# Editing a minibinder against GTP pyrophosphokinase

The target is GTP pyrophosphokinase from unclassified Candidatus Peregrinibacteria, possibly just one domain of it.

Target sequence: MNPVTSHTAEKLVTALEVCMRIHRNDRDRKGMPFVFHAIRVMNRQHTMERKIIALLHDTVENHPESMTLERIESLFGTSIRHSVGALTRKHDEAWDAYIDRILTNEDAAMVKLADLEDNMDPRRMDERAAKKTYDAYFTAHSRICHQYNIYPYLRV

Starting minibinder, 88 residues: DDSDEEYYEFIPDIYKVKKLIDIVYILFIIPKDKKDDDDDDDDDKKKLKKLGDKEFEKFEKRMLKLIKFGKKHPDSFEELIIIFLQIF

Modelled complex:
């Protein structure tokens, strides 16, 4: 009989500490801490594993010198590493190829869906690049919803 | 438009609610509606960076206090962290 709650809570705290450390100097376009974006994405997840993935989802992409997928695996296990890896766009990867990889991993897809929704929030959008980037985000969002039979207007 | 039933159902134990309210008040004051209007400086990038750094420091201090408190009360720890992050 394993004490699941103790182990799970410890991993959530570790993920939050990593998120805070890695994104310490990261700011969104409104100057607010990037950690707030990660927390909003986490709050839209319904499983502990997806909450952890959400907190970590940009750490490797934004700071490959400070966080690696190998380190993620060491701290959180293989499953979380695979999902964070799917969410980490590679240097030369086309946007559609990146979304294709995400579509094959349900946990990554659910985190990406919330990530796109947060980035498309008109209260925080960068109006300078909004049209072209917004179209790409809408398309990716639609692809994920179609793949997993999700009705976007019913999301809380 | 009334959510009165939900509000009253979520305060079942006055003693626990008071303790939680004290923790929430000390750890995080919601800054969204109470920002200072301080736009005398033409260096907007410097002001935004300074604001972001201040907001991160406030969040970090509150989160570290909550983590320390939760380690002393492990049965409630996960719920406290999740509640804090949800109302943030």
């Amino acid at each position: 009989m394993n004490p699941v709650t103790s182990h799970t809570a410890e991993k959530l705290v570790t993920a939050l500490e990593v998120c805070m450390r890695i994104h310490r100097n990261d700011r969104d376009r409104k100057g607010m801490p990037f950690v707030f974006h990660a927390i909003r994405v986490m709050n839209r997840q319904h499983t502990m594993e997806r909450k952890i993935i959400a907190l970590l989802h940009d750490t490797v992409e934004n700071h490959p010198e400070s966080m690696t997928l190998e380190r993620i695996e060491s701290l959180f296990g293989t499953s979380i590493r695979h999902s964070v890896g799917a969410l980490t766009r590679k240097h030369d990867e086309a946007w559609d190829a990146y979304i294709d990889r995400i579509l094959t991993n349900e946990d990554a897809a659910m985190v990406k869906l919330a990530d796109l929704e947060d980035n498309m929030d008109p209260r925080r959008m960068d109006e300078r690049a909004a049209k072209k980037t917004y179209d790409a985000y809408f398309t990716a969002h639609s692809r994920i919803c179609h793949q997993y039979n999700i009705y976007p207007y019913l999301r809380v | 438009d009334d959510s009165d039933e939900e509000y009253y159902e979520f305060i079942p134990d006055i003693y626990k609610v008071k303790k939680l309210i004290d923790i929430v008040y000390i750890l995080f004051i919601i800054p969204k509606d109470k920002k200072d209007d301080d736009d005398d400086d033409d260096d907007d990038k410097k002001k935004l960076k300074k604001l972001g750094d201040k907001e991160f420091e406030k969040f970090e201090k509150r989160m570290l206090k909550l983590i320390k408190f939760g380690k002393k009360h492990p049965d409630s720890f996960e719920e406290l962290i999740i509640i804090f992050l949800q109302i943030f």

The target site combines hydrophobic helix residues (Val13, Leu16, Met20, Phe36, Ile39), polar neighbours (Glu17, Asn43) and a loop carrying Arg24, Arg27, Met32 and Pro33. The starting binder, our first lead, meets it mainly through helices 3 and 4. All structures here are predicted, and every binding verdict is computed from them rather than measured.

## Round 1: Asp53Gly/Phe56Glu

Binder Asp53 forms a salt bridge with target Arg27, and Phe56 rests against target Arg24 and Pro33. The variant is predicted to bind far worse than the current lead and is dropped. No reliable pose emerges; losing the charge pair, the aromatic packing or both could be responsible.

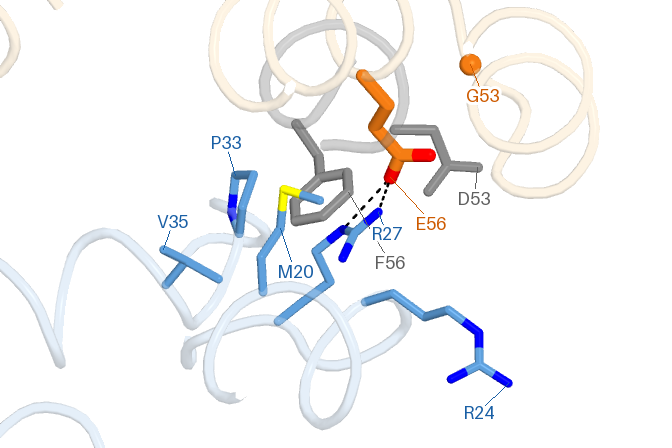
Phe56Glu and Asp53Gly near target Arg24, Arg27 and Pro33, with old side chains gray, new ones orange and target residues blue. The close-ups each come from a single predicted structure, whose polar contacts are dashed; the discussion ignores those that don't recur across predictions.

## Round 2: Glu55Tyr/Gln86Glu

Binder Glu55 lies against target Met32, Pro33 and Phe36, while Gln86 grazes target Asn43. The predicted binding is much improved, and this becomes the current lead. Neither new residue holds a steady contact. Instead the pose shifts, bringing helix 2 residues Val24 and Tyr25 onto the target patch Glu55 had covered. That exchange of a carboxylate for greasier packing may explain the gain, though neither edit is isolated.

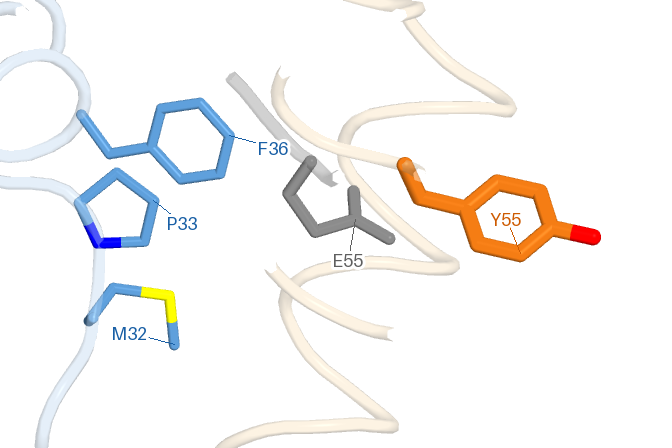
Glu55Tyr beside target Met32, Pro33 and Phe36.

## Round 3: Glu60Lys

Binder Glu60 touches target Met20 and forms a salt bridge with Arg24. With Lys60 in place, the binder is predicted to fall far below the current lead, which stays. The model finds no convincing pose, probably because charge reversal turns attraction to the arginine into repulsion.

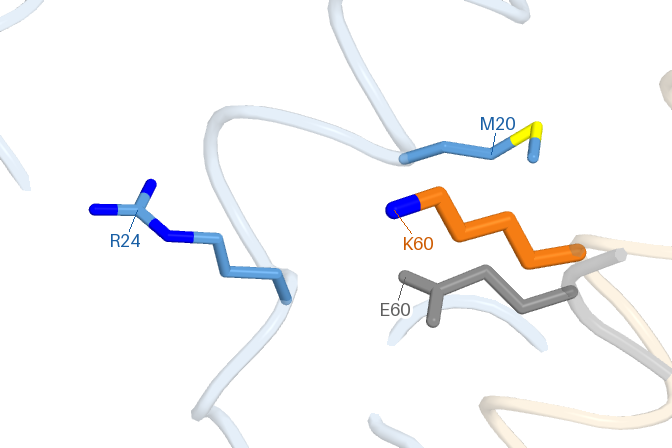
Glu60Lys beside target Met20 and Arg24.

## Round 4: Lys35Phe

Binder Lys35 sits in a loop without steady target contact. Relative to the current lead, predicted binding is about unchanged, and the edit is not kept. Phe35 finds no partner either, and binder Lys32 leaves target Lys30 at no apparent cost.

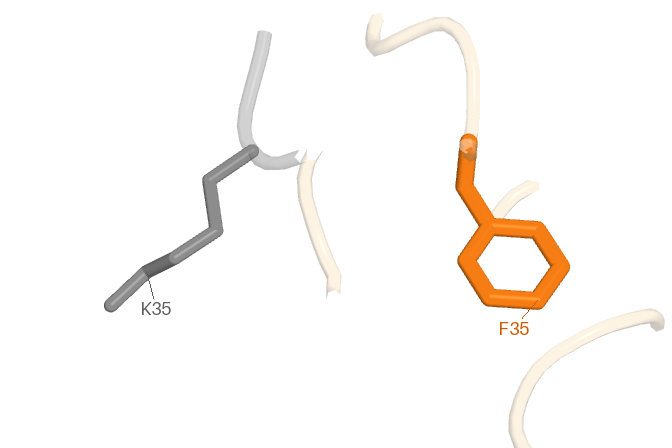
Lys35Phe, with the old binder overlaid on the new pose and no target residue close enough to draw.

## Round 5: Phe56Leu/Glu78Asp

Binder Phe56 now covers target Pro33, Val35 and Phe36; Glu78 meets target Ala9 and Met48. In short, binding is expected to be worse, so the lead stands. Leu56 retains only Pro33, and Asp78 scarcely reaches its partners. Both side chains are smaller, suggesting lost packing.

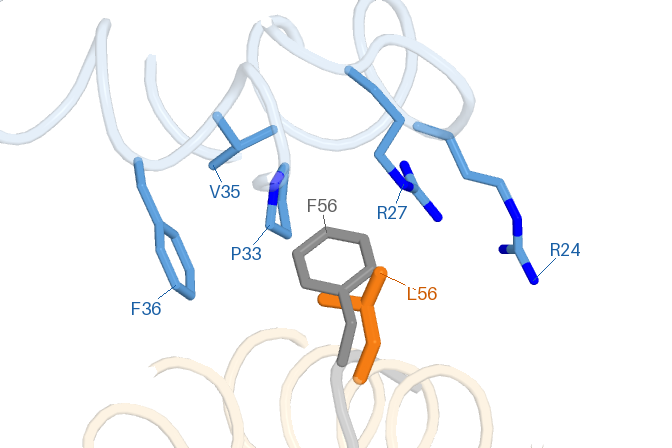
Phe56Leu near target Pro33, Val35 and Phe36.

## Round 6: Ile67Lys/Phe77Tyr/Leu85Asn

Binder Ile67 contacts target Leu16 and Glu17, Phe77 contacts Val13 and Leu16, and Leu85 brushes Asn43. This variant is modelled as a far poorer binder than the current lead and is discarded. Its pose is uncertain. Each edit adds polarity, which may suit this largely hydrophobic surface badly.

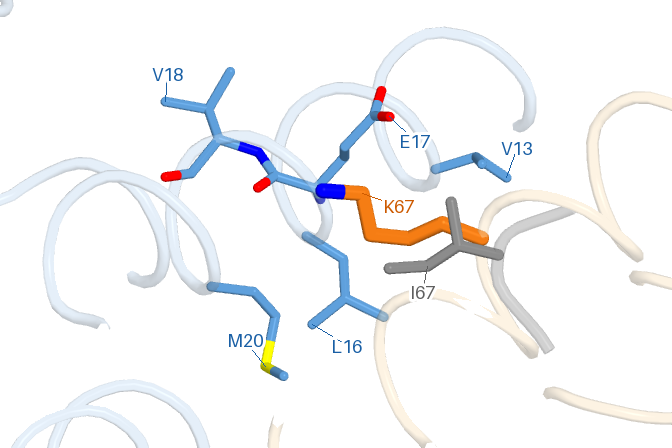
Ile67Lys, overlaid on the earlier design's pose, near target Val13, Leu16 and Glu17.

## Round 7: Ile67Ser/Phe77Trp

Binder Ile67 and Phe77 both lean on target Leu16. The computed call is sharply weakened binding, and the lead is retained. No dependable pose forms. Serine could leave a gap and tryptophan could crowd the surface, but their effects cannot be separated.

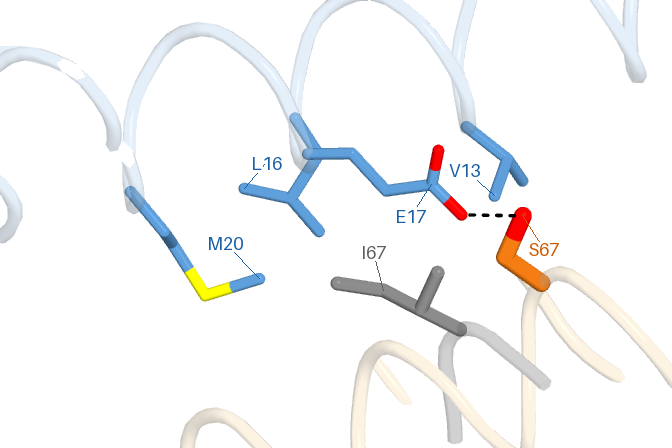
Ile67Ser near target Val13, Leu16 and Glu17.

## Round 8: Ile21Glu/Glu78Asp/Phe88Tyr

Binder Ile21 touches target Phe36, Glu78 touches Ala9 and Met48, and Phe88 touches Ile39, Arg40 and Asn43. With these edits, the binder is predicted to trail the current lead badly, and none is kept. Glu21 disengages, Asp78 keeps only Ala9, and Tyr88 lies on target Phe36 and Ile39. The pose shifts and binder Val24 and Tyr25 lose their packing, perhaps because a charge beside Phe36 is unwelcome.

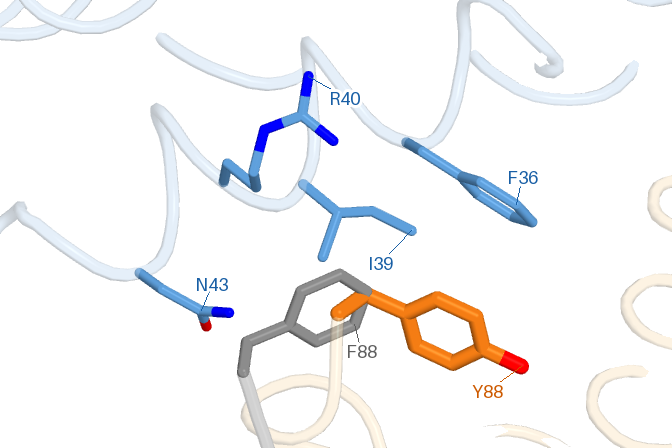
Phe88Tyr near target Phe36, Ile39, Arg40 and Asn43.

## Round 9: Phe59Leu/Lys71Ala

Binder Phe59 spans target Met20 and Phe36, and Lys71 forms a salt bridge with target Glu17. Predicted binding deteriorates greatly against the current lead, which remains. In a shifted pose, Leu59 reaches only Phe36 and Ala71 merely skims target Val13. Either the reduced packing or the missing salt bridge could account for it.

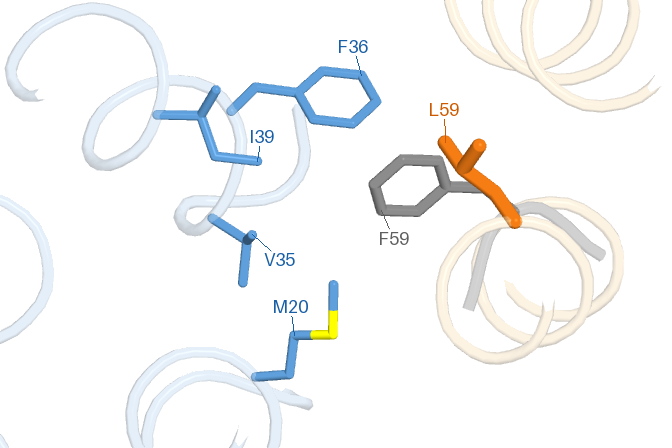
Phe59Leu near target Met20 and Phe36.

## Round 10: Lys35Glu

Binder loop residue Lys35 has no lasting target partner. The short version is no predicted change, so the lead holds. Glu35 also makes no steady contact, which probably explains why this position accepts either charge or a ring.

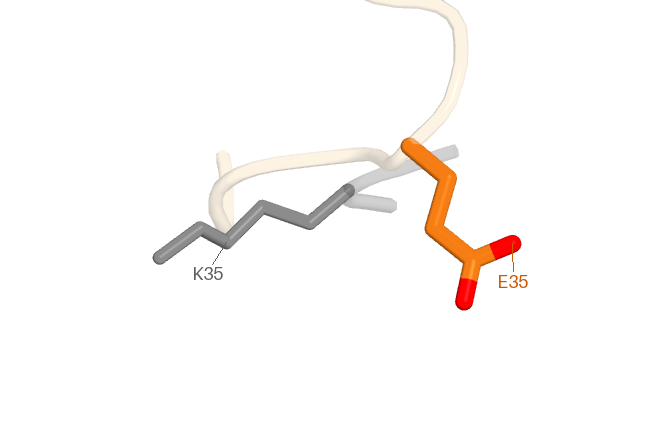
Lys35Glu, with the old binder overlaid on the new pose and no target residue within drawing range.

## Round 11: Ile29Leu/Glu60Gln/Met63Arg

Binder Ile29 touches target Met32, Glu60 pairs with Arg24, and Met63 lies across Leu16 and Met20. The variant is expected to bind much less well than the current lead and is set aside. No credible pose appears. Plausibly, glutamine forfeits the salt bridge while arginine forces a charge onto a nonpolar patch.

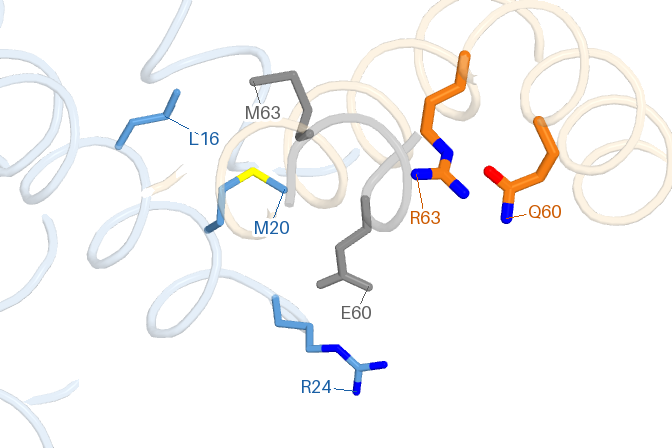
Glu60Gln and Met63Arg, overlaid on the earlier design's pose, near target Leu16, Met20 and Arg24.

## Round 12: Phe56Tyr/Met63Phe/Phe77Lys

Binder Phe56 covers target Pro33, Val35 and Phe36, Met63 covers Leu16 and Met20, and Phe77 covers Val13 and Leu16. The modelled verdict is weaker binding, leaving the lead in place. Tyr56 hydrogen-bonds to the target Met20 backbone but loses Phe36, Phe63 keeps the same partners, and Lys77 loses Leu16. The pose shifts, and the new hydrogen bond apparently cannot offset the lost packing.

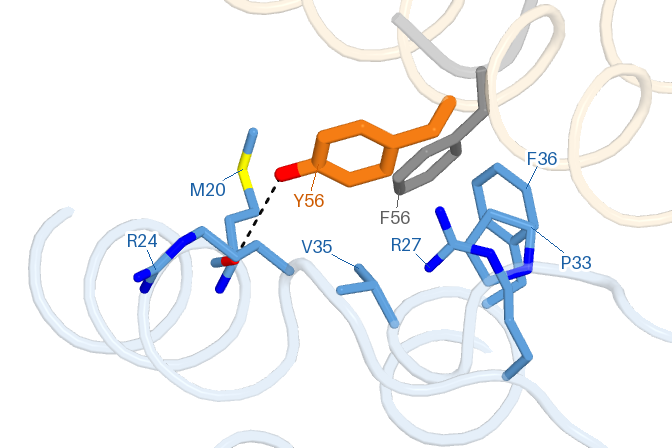
Phe56Tyr near target Met20, Pro33, Val35 and Phe36.

## Round 13: Ile67Met/Glu78Tyr

Binder Ile67 sits on target Leu16 and Glu17, and Glu78 on Ala9 and Met48. Carrying both edits, the binder is predicted to fall well short of the current lead and is dropped. Met67 spreads across target Val13, Leu16 and Met20, while Tyr78 keeps only Met48. Binder Val24 loses target Pro33 and Phe36, so local changes may come at the expense of helix 2's fit.

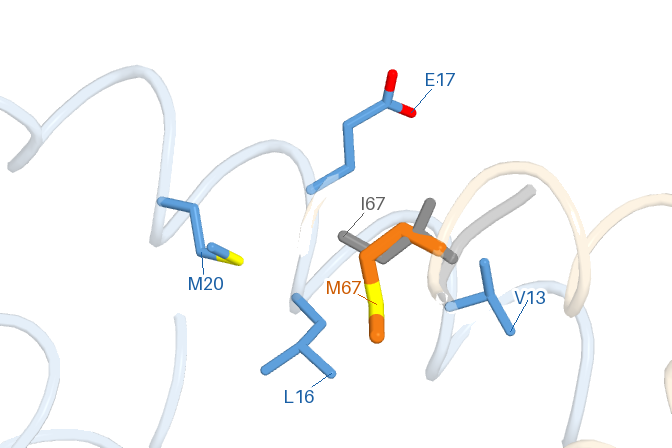
Ile67Met near target Val13, Leu16, Glu17 and Met20.

## Round 14: Phe28Ser

Binder Phe28, in helix 2, presses against target Gly31, Met32 and Pro33. Predicted binding improves, making this the current lead. Ser28 has no steady contact, and binder Tyr25 loses its hydrogen bond to target Arg40. The contacts do not explain the gain.

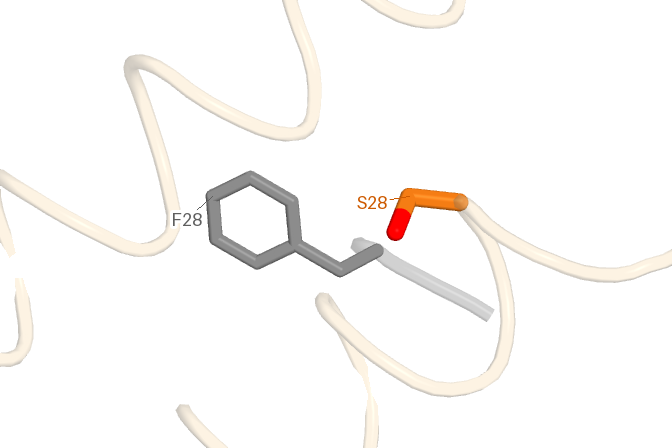
Phe28Ser, with the old binder overlaid on the new pose and no target residue near enough to show.

## Round 15: Lys18Leu

Binder Lys18, in helix 2, rests on target Phe36. In brief, far worse binding is predicted, and the lead keeps lysine. Leu18 still touches Phe36, so the contacts leave the loss unexplained.

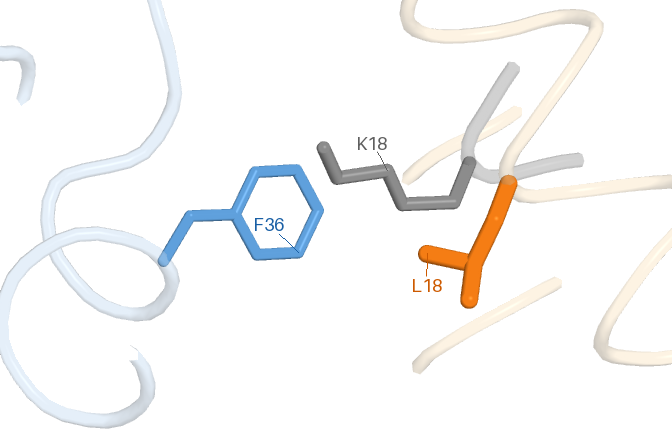
Lys18Leu beside target Phe36.

## Round 16: Phe88Leu

The binder's terminal Phe88 lies on target Phe36 and Ile39. The variant is predicted to be a worse binder than the current lead and is not kept. Leu88 keeps both partners and adds target Arg40, but binder Phe77 and Ile81 lose target Leu12. The flat ring may seat helix 4 better.

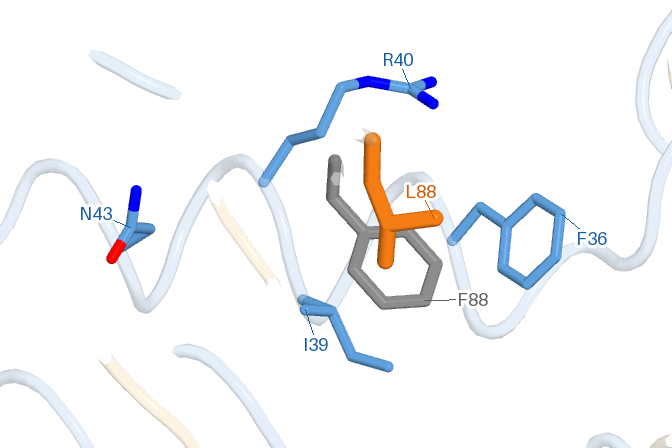
Phe88Leu near target Phe36, Ile39 and Arg40.

## Round 17: Asp22Glu/Glu60Ala

Binder Asp22 just reaches target Met32; Glu60 meets target Met20 and pairs with Arg24. The computed call is greatly weakened binding, so the lead continues. Glu22 has no steady partner, and Ala60 only grazes Met20. The lost salt bridge is the likelier cause, consistent with rounds 3 and 11.

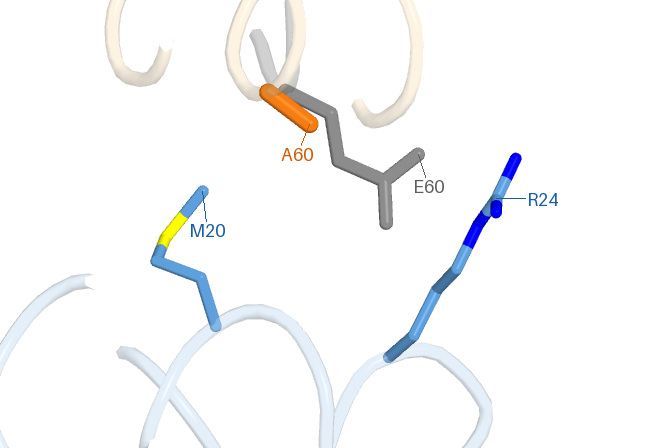
Glu60Ala near target Met20 and Arg24.

## Round 18: Lys34Ile/Lys71Arg/Phe84Leu

Binder Lys34 has no steady contact, and Lys71 pairs with target Glu17. Phe84 touches target Leu16 and Ile39, with a backbone hydrogen bond to Asn43. With all three edits, the binder is predicted to outperform the current lead and replaces it. Arg71 keeps the salt bridge, hydrogen-bonds to target Thr14 and touches Val13. Leu84 moves onto target Met42 and keeps the Asn43 bond, while Ile34 remains unengaged. Arginine's broader hydrogen-bonding reach may help, but no edit is isolated.

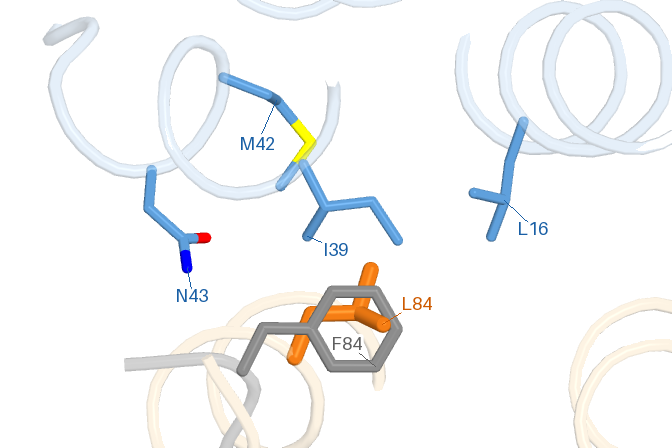
Phe84Leu near target Leu16, Ile39, Met42 and Asn43.

## The best design

The round 18 design carries Phe28Ser, Lys34Ile, Glu55Tyr, Lys71Arg, Phe84Leu and Gln86Glu. It is predicted to bind far better than the start, with a confidently modelled interface.

Final sequence: DDSDEEYYEFIPDIYKVKKLIDIVYILSIIPKDIKDDDDDDDDDKKKLKKLGDKYFEKFEKRMLKLIKFGRKHPDSFEELIIILLEIF

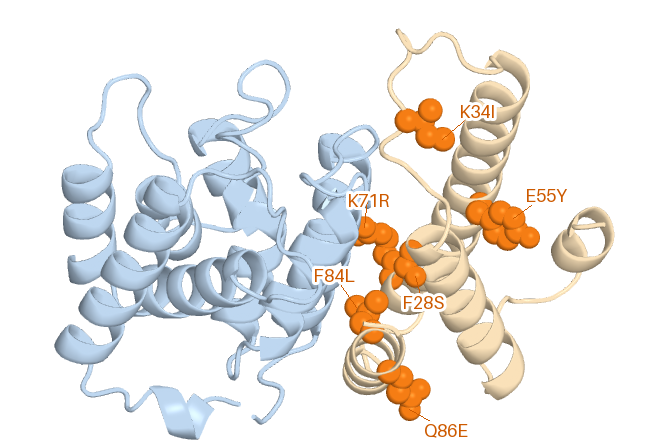
The final complex, with the target pale blue, the binder pale orange and side chains that differ from the start as orange spheres.

## What this target wants

The predictions favor hydrophobic packing flanked by complementary charges. On binder helix 3, that means Phe56 and Phe59 over target Pro33, Met20 and Phe36, with Met63 and Ile67 over target Leu16. An acid at binder position 60 should face target Arg24, and a long basic side chain at 71 should face target Glu17.

Binder Phe77, Ile81 and Leu84 extend the nonpolar surface along helix 4, while Val24, Leu27 and Phe88 gather around target Phe36. Single edits support phenylalanine over leucine at binder position 88, lysine over leucine at 18, and serine over phenylalanine at 28. Binder position 35 appears tolerant.

The predictions argue against removing either salt bridge, shrinking the helix 3 aromatics, or putting polar side chains at binder positions 63, 67 and 77, though most of that evidence comes from combined edits.